The target is an EthD family reductase from Shimazuella, or possibly one domain of it. The site considered here is a largely helical surface with an adjoining loop, and the binder is a helical miniprotein of 89 residues.

Target sequence: MVKVQGLYKNVVDLDEFEDYYTKVIIPKVLSVPGVLKMEYTTLYHATSEQPEGLSNIHVLTETYFDSMEEMRRILSSEEGVAITKLITALADEEELVQIHSYIAQEKVIYAPKWIERKTEGEIIEIIDLDNLDLR

Starting binder sequence: DDDDDDDERRPSRSFILRHMRNYFKNQLRELREMAEDGASRAELSRFIDSFVASARDVAKGLGNRPYKASLAEIFKEALEKMQAILAAR

In silico complex, binder last:
Amino acid sequence: MVKVQGLYKNVVDLDEFEDYYTKVIIPKVLSVPGVLKMEYTTLYHATSEQPEGLSNIHVLTETYFDSMEEMRRILSSEEGVAITKLITALADEEELVQIHSYIAQEKVIYAPKWIERKTEGEIIEIIDLDNLDLR
Amino acid sequence: DDDDDDDERRPSRSFILRHMRNYFKNQLRELREMAEDGASRAELSRFIDSFVASARDVAKGLGNRPYKASLAEIFKEALEKMQAILAAR
Repeated sequence: MVKVQGLYKNVVDLDEFEDYYTKVIIPKVLSVPGVLKMEYTTLYHATSEQPEGLSNIHVLTETYFDSMEEMRRILSSEEGVAITKLITALADEEELVQIHSYIAQEKVIYAPKWIERKTEGEIIEIIDLDNLDLR
Repeated sequence: DDDDDDDERRPSRSFILRHMRNYFKNQLRELREMAEDGASRAELSRFIDSFVASARDVAKGLGNRPYKASLAEIFKEALEKMQAILAAR
């Protein structure tokens, strides 16, 4: 599974941008045959400080495709080209909204199952990654 | 049926107008390039039809509220320029 990520910088009003994006852009993206889903993520600072240049990134969008080949086919289609042109126009030098796009290939790695080992019911043991092979 | 947005929401309405103005500008530029590259009248007409369909989809996503005269004016101006390019072929 492959996804196209959009990182949006300098969005002035997050609530109204989300409202516009979800009412106008997302329905049109999802209407393109072969698009599997889309995710809209609002990013908030986890800490009070962010590196300069990264503090103004507040929106992540992700559009999912079955494979790299399917992504290229769909984005080259008439429908894919039309929506790409609409999305690209969201970037505006006067408005200062900027879009940084990435093609991402996802690898899912689940956490090891943490086993609360209660030796005689009292001790909690946390198994780290180096101990996953003990069995 | 909500037809009077407050002035406090002007920045977001300005954003929507700027988005659509930028989209119309980009599409018009592309159509001119296609014409200069020798695209057929049928190809140009198809491009214009796709542009109209996309603009209509945006309006549908915004609901039934009449958008300001500014959006309608921007759309009309862009379409008139596109039709002039088509007619010159």

At the outset, F15 and H19 on the binder's first helix sit against a hydrophobic patch that includes target Y20 and L90. V58 on the second helix covers target V24 and L86, and charged residues pair up around the edges. All structures and outcomes below are computed by prediction, and none is measured. Each candidate is made from, and compared with, the best design so far, called the parent.

The complex formed by the target and the binder bearing F15Y+R18K+S54A is likely looser than with the parent. On the first helix, Y15 hydrogen bonds to the backbone of target V12 but gives up the packing that F15 has on target L90. K18 keeps the salt bridge to target E95, and A54, on the second helix, makes no lasting contact. Binder V58 also loses target V24. Reduced hydrophobic packing is a plausible cause, though no single substitution can be blamed.

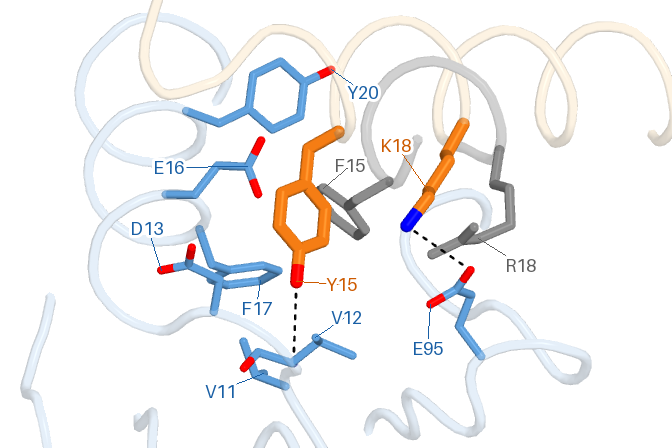
F15Y and R18K near target F17, Y20 and E95, with old side chains in gray, new ones in orange and target residues in blue. Each close-up shows one of several predicted models, with close polar atoms joined by dashes; a bond that most other predictions lack is treated as absent in the text.

The candidate S50I is a predicted improvement on the parent. The serine, on the second helix, has no steady contact with the target, whereas isoleucine packs against target E78. A glutamate has a nonpolar stem beneath its charge, and covering it may account for the gain. This candidate becomes the parent.

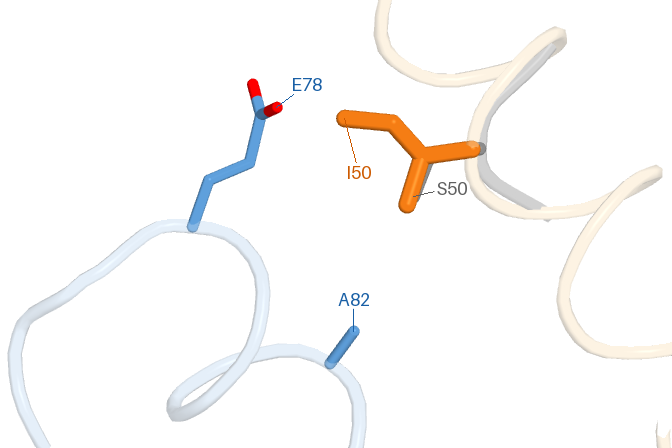
S50I beside target E78 and A82.

Following K25R, the binder is expected to bind the target about as tightly as the parent does. The lysine, on the first helix, makes no lasting contact, and arginine only grazes target D92. The charge is conserved and the interface hardly changes, so lysine stays.

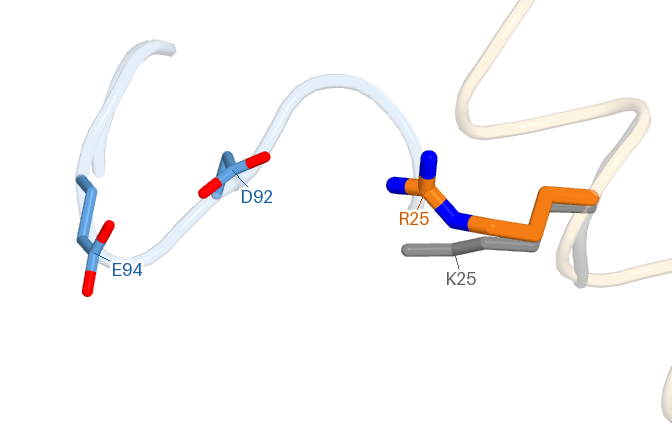
K25R with target D92 and E94.

With I16V+N22V+Q27E, all on the first helix, the complex is likely tighter than with the parent. V16 packs on target Y20 as isoleucine does. N22 rests on target D92, while V22 extends that contact to A89 and E93. Q27 merely brushes target K85, but E27 forms a salt bridge with it. Broader packing and the new charge pair could both contribute, and all three substitutions pass into the new parent.

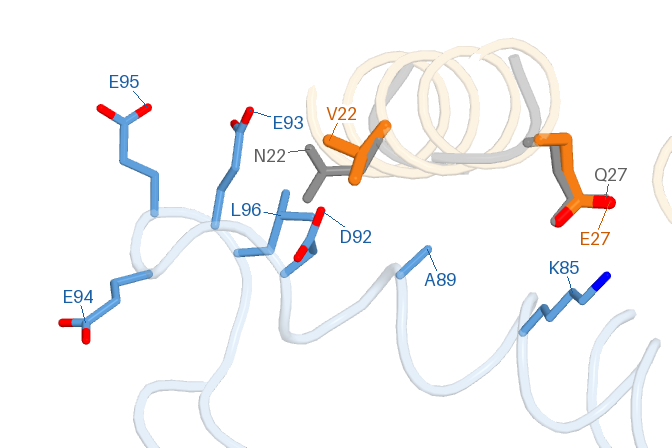
N22V and Q27E with target K85, A89, D92 and E93.

In this new background, K25R amounts to no predicted change from the parent. Lysine now lies just within reach of target E93, and arginine forms salt bridges with both D92 and E93. Exposed charge pairs compete with water, which may be why these bring no evident gain. The parent is retained.

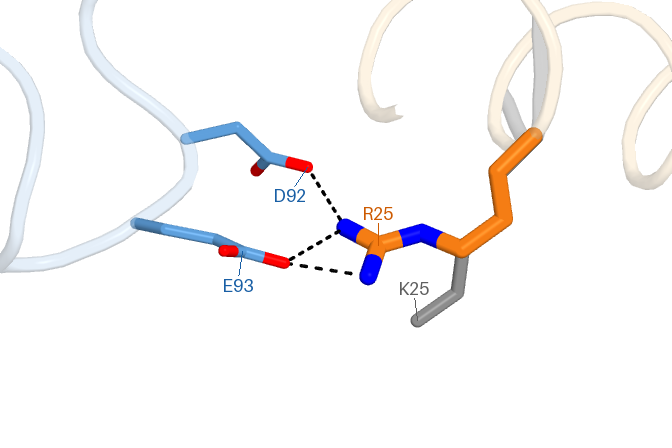
K25R facing target D92 and E93.

Following V58I+L62H+Y67R, the binder is predicted to bind far less tightly. On the second helix, I58 keeps target L86 and H62 keeps target Y20, but both lose the contact with target V24 that their predecessors make. Position 67, on the third helix, stays clear of the target with either residue. Uncovering V24 and bringing a polar ring to a hydrophobic surface may be costly, although an effect of R67 on the binder's own fold cannot be excluded.

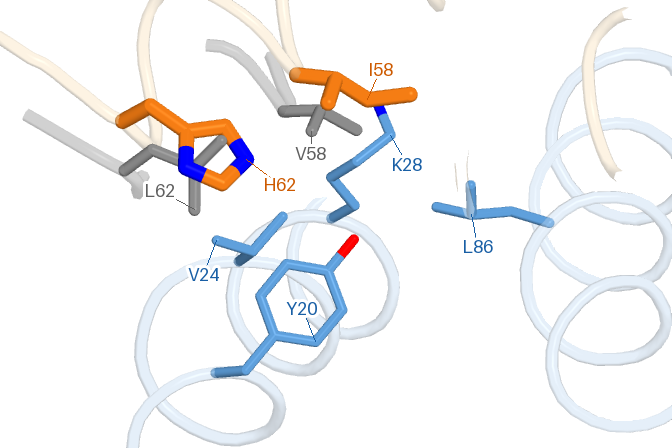
V58I and L62H against target Y20, V24 and L86.

The complex with the binder bearing H19Y is likely no different in strength from the parent's. Tyrosine reproduces what histidine does: it hydrogen bonds to target Y20 and the backbone of L86, and packs on Y20, L86, A89 and L90. Elsewhere, contacts with target E16 appear, while binder V22 loses target A89 and binder L62 loses target Y20. Either polar aromatic ring seems to suit this position, and histidine is kept.

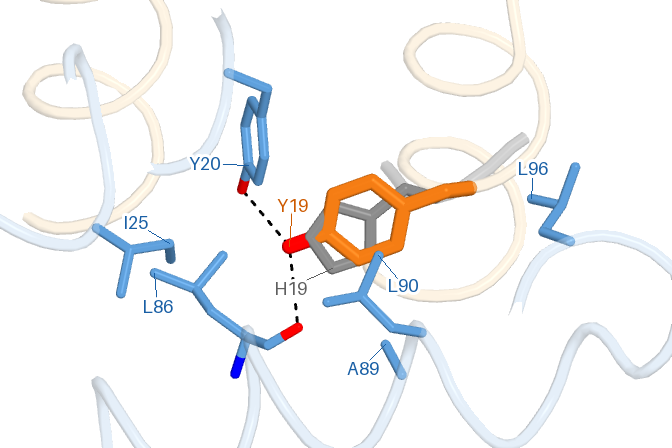
H19Y among target Y20, L86, A89 and L90.

The candidate H19V+E27Y+R46G is a large predicted regression from the parent. The binder cannot be placed on the target with confidence, so its new contacts are unknown. The substitutions remove the hydrogen-bonding ring at position 19, the charge that pairs with target K85, and an arginine on the second helix that pairs with target E78. Glycine also tends to destabilize helices. Any of these could matter.

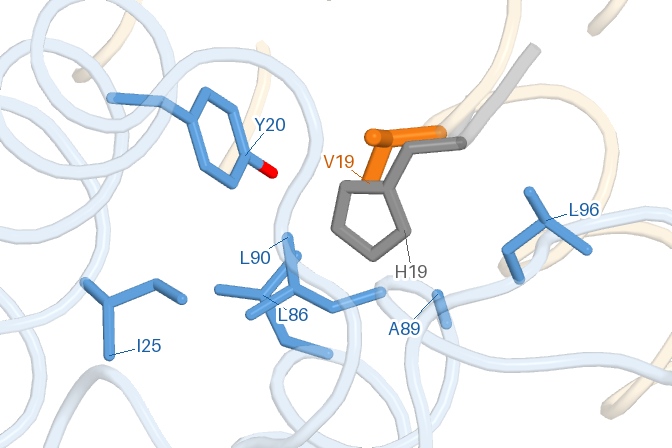
H19V with target Y20, L86, A89 and L90.

Following F15Y+R18F+F47Y, the binder is expected to bind much more weakly. Here too, no reliable arrangement of the complex emerges. In the parent, F15 packs on target F17, Y20, L90, L96 and V97, whereas R18 only skims target E95 and L96, and F47, on the second helix, skims target K85. Suspicion falls on adding a hydroxyl in so hydrophobic a setting. Both candidates carrying F15Y fare worse, but neither tests it alone.

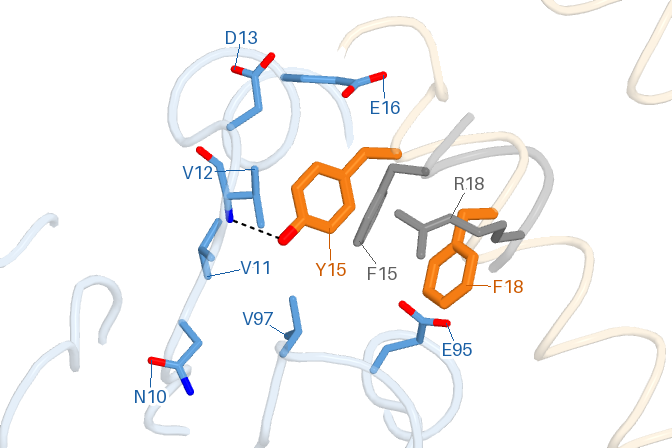
F15Y and R18F near target V12, E16, E95 and V97.

The complex formed with E8N+I50Y+V58F is likely looser than with the parent. Position 8, in the binder's opening loop, remains out of contact. Y50 still packs on target E78 and adds a hydrogen bond to its backbone, and F58 still covers target V24 and L86. However, the binder shifts. It gains some packing around the start of its first helix, but loses the contacts of Y23 with target A89 and L62 with target Y20, along with the salt bridge from R46 to target E78. The larger rings may be pushing it out of place.

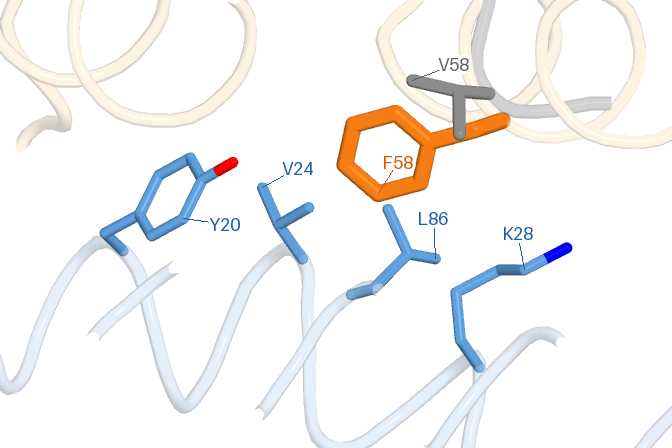
V58F with target Y20, V24, K28 and L86, the old binder superimposed on the new pose.

The candidate R18S shows no predicted change from the parent. Arginine makes only glancing contact with target E95 and L96, and serine still grazes L96. A long, charged side chain therefore seems dispensable here, though with nothing gained the parent stands.

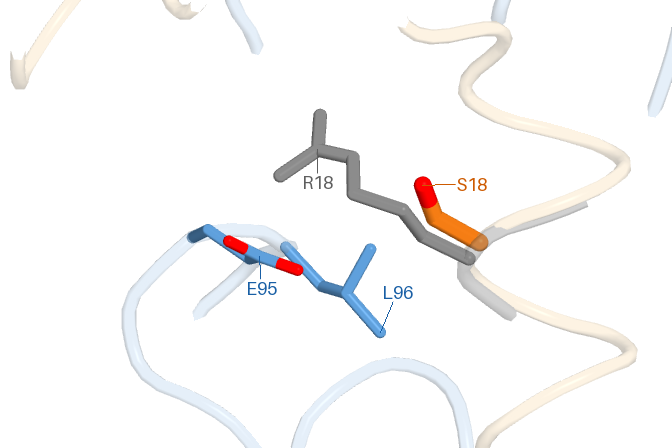
R18S beside target E95 and L96.

Following H19I+N26Y+I50H, the binder is predicted to hold the target far less tightly. I19 packs on target Y20, A89 and L90, but loses L86 and the hydrogen bonds that histidine makes. Y26, on the first helix, keeps the hydrogen bond to target D92 and adds packing there, while H50 packs on and hydrogen bonds to target E78. Despite some new packing elsewhere, binder Y23 loses target A89 and binder L62 loses target Y20. The result fits a need for a hydrogen-bonding ring at position 19, without isolating it.

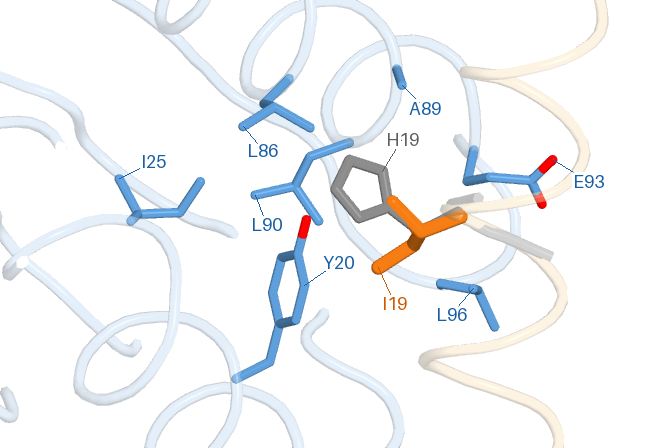
H19I among target Y20, L86, A89 and L90.

With P11K+R18Y+F47L, the complex is likely much looser than with the parent. Position 11, in the opening loop, has no steady target contact before or after, and L47 grazes target K85 just as F47 does. Y18 actually adds a hydrogen bond to target D92 and packing on D92 and E95. These contacts do not explain the decline, which might arise within the binder itself.

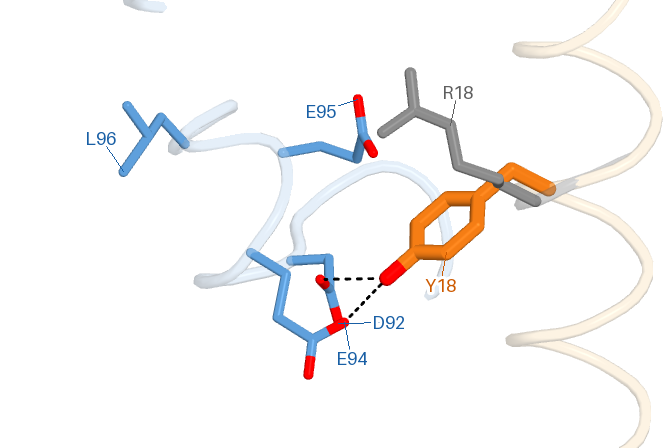
R18Y with target D92, E95 and L96.

The candidate D57I is a large predicted regression from the parent. The aspartate, on the second helix, both packs on target K28 and forms a salt bridge with it. Isoleucine keeps only the packing. Contacts shift further away as well: the binder gains some with target E16 and Y20, but its F15 loses target L90 and L96, and its H19 stops packing on target L86. Since this substitution is made alone, it suggests that the charge pair helps seat the whole binder.

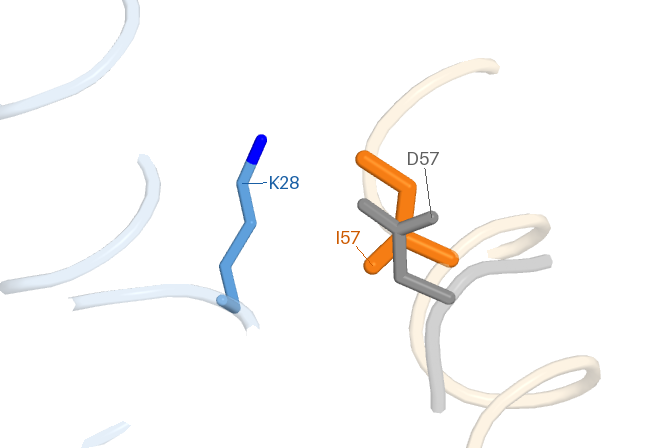
D57I opposite target K28.

Following R10K+S12G+L62I, the binder is expected to bind more tightly than the parent. In the opening loop, position 10 stays away from the target, and G12 gives up a faint contact with target E16. I62 packs on target Y20 but, unlike leucine, not on V24. The contacts offer no clear reason for the gain, though they show that position 62 need not touch V24. This candidate becomes the parent.

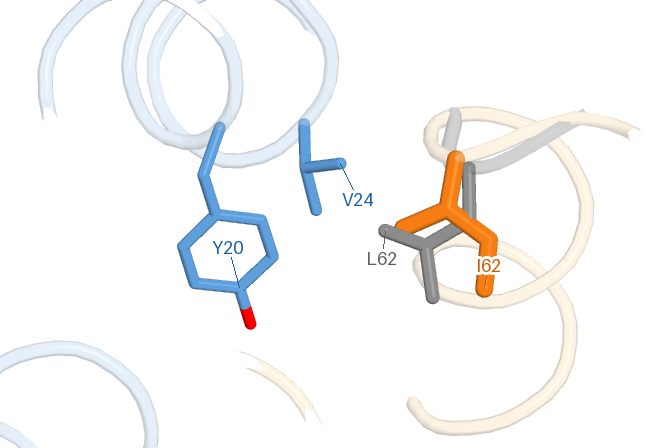
L62I next to target Y20 and V24.

The complex with the binder bearing E27K is likely far looser than with the parent. Glutamate forms a salt bridge with target K85, while lysine makes no lasting contact. Binder S54 gains a hydrogen bond to target K28, but packing is lost between binder F15, Y23 and I50 and target V97, K85 and E78, respectively. Replacing attraction with a like charge near K85 is the probable cause, and glutamate is retained.

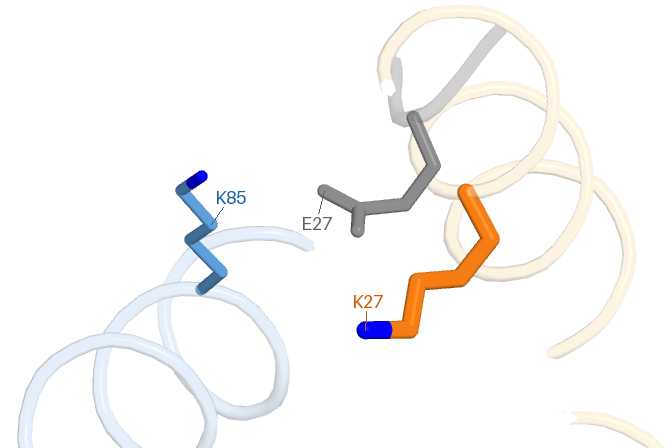
E27K opposite target K85.

The best design overall carries R10K+S12G+I16V+N22V+Q27E+S50I+L62I. Its interface is modelled with confidence, and it is predicted to bind far better than the starting design.

Final binder sequence: DDDDDDDERKPGRSFVLRHMRVYFKNELRELREMAEDGASRAELSRFIDIFVASARDVAKGIGNRPYKASLAEIFKEALEKMQAILAAR

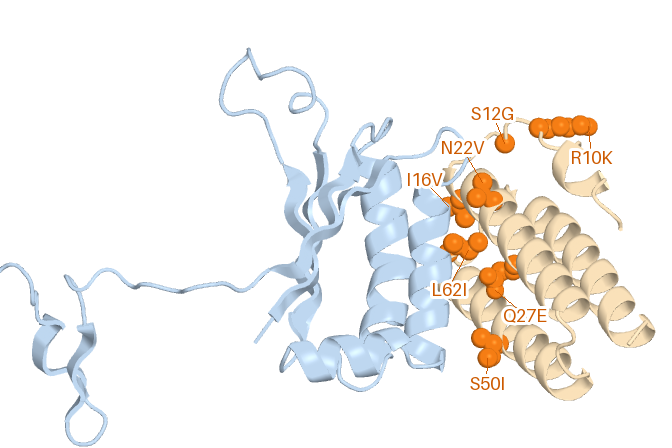
The whole final complex, with the target in pale blue, the binder in pale orange and side chains that differ from the start as orange spheres.

For this target, the predictions favor a hydrophobic center bordered by matched charges. The center calls for phenylalanine at binder position 15, against target F17, Y20, L90, L96 and V97, and histidine or tyrosine at 19, hydrogen bonding to target Y20 and the L86 backbone. Modest aliphatic side chains complete the packing: V16 and I62 on target Y20, V22 on target A89, V58 on target V24 and L86, and I50 on target E78.

At the border, the clearest preferences are for acidic residues at binder positions 57 and 27, facing target K28 and K85. Binder E30 and R46 also pair with target K85 and E78, though neither is tested alone. Position 18 tolerates serine and position 25 arginine, with no predicted gain.

The predictions argue most directly against a hydrophobic replacement for the charge at binder position 57 and a positive charge at 27. On the weaker evidence of combined substitutions, they also disfavor tyrosine at 15, aliphatic residues at 19, aromatic rings at 18 or 50, larger side chains at 58 and histidine at 62.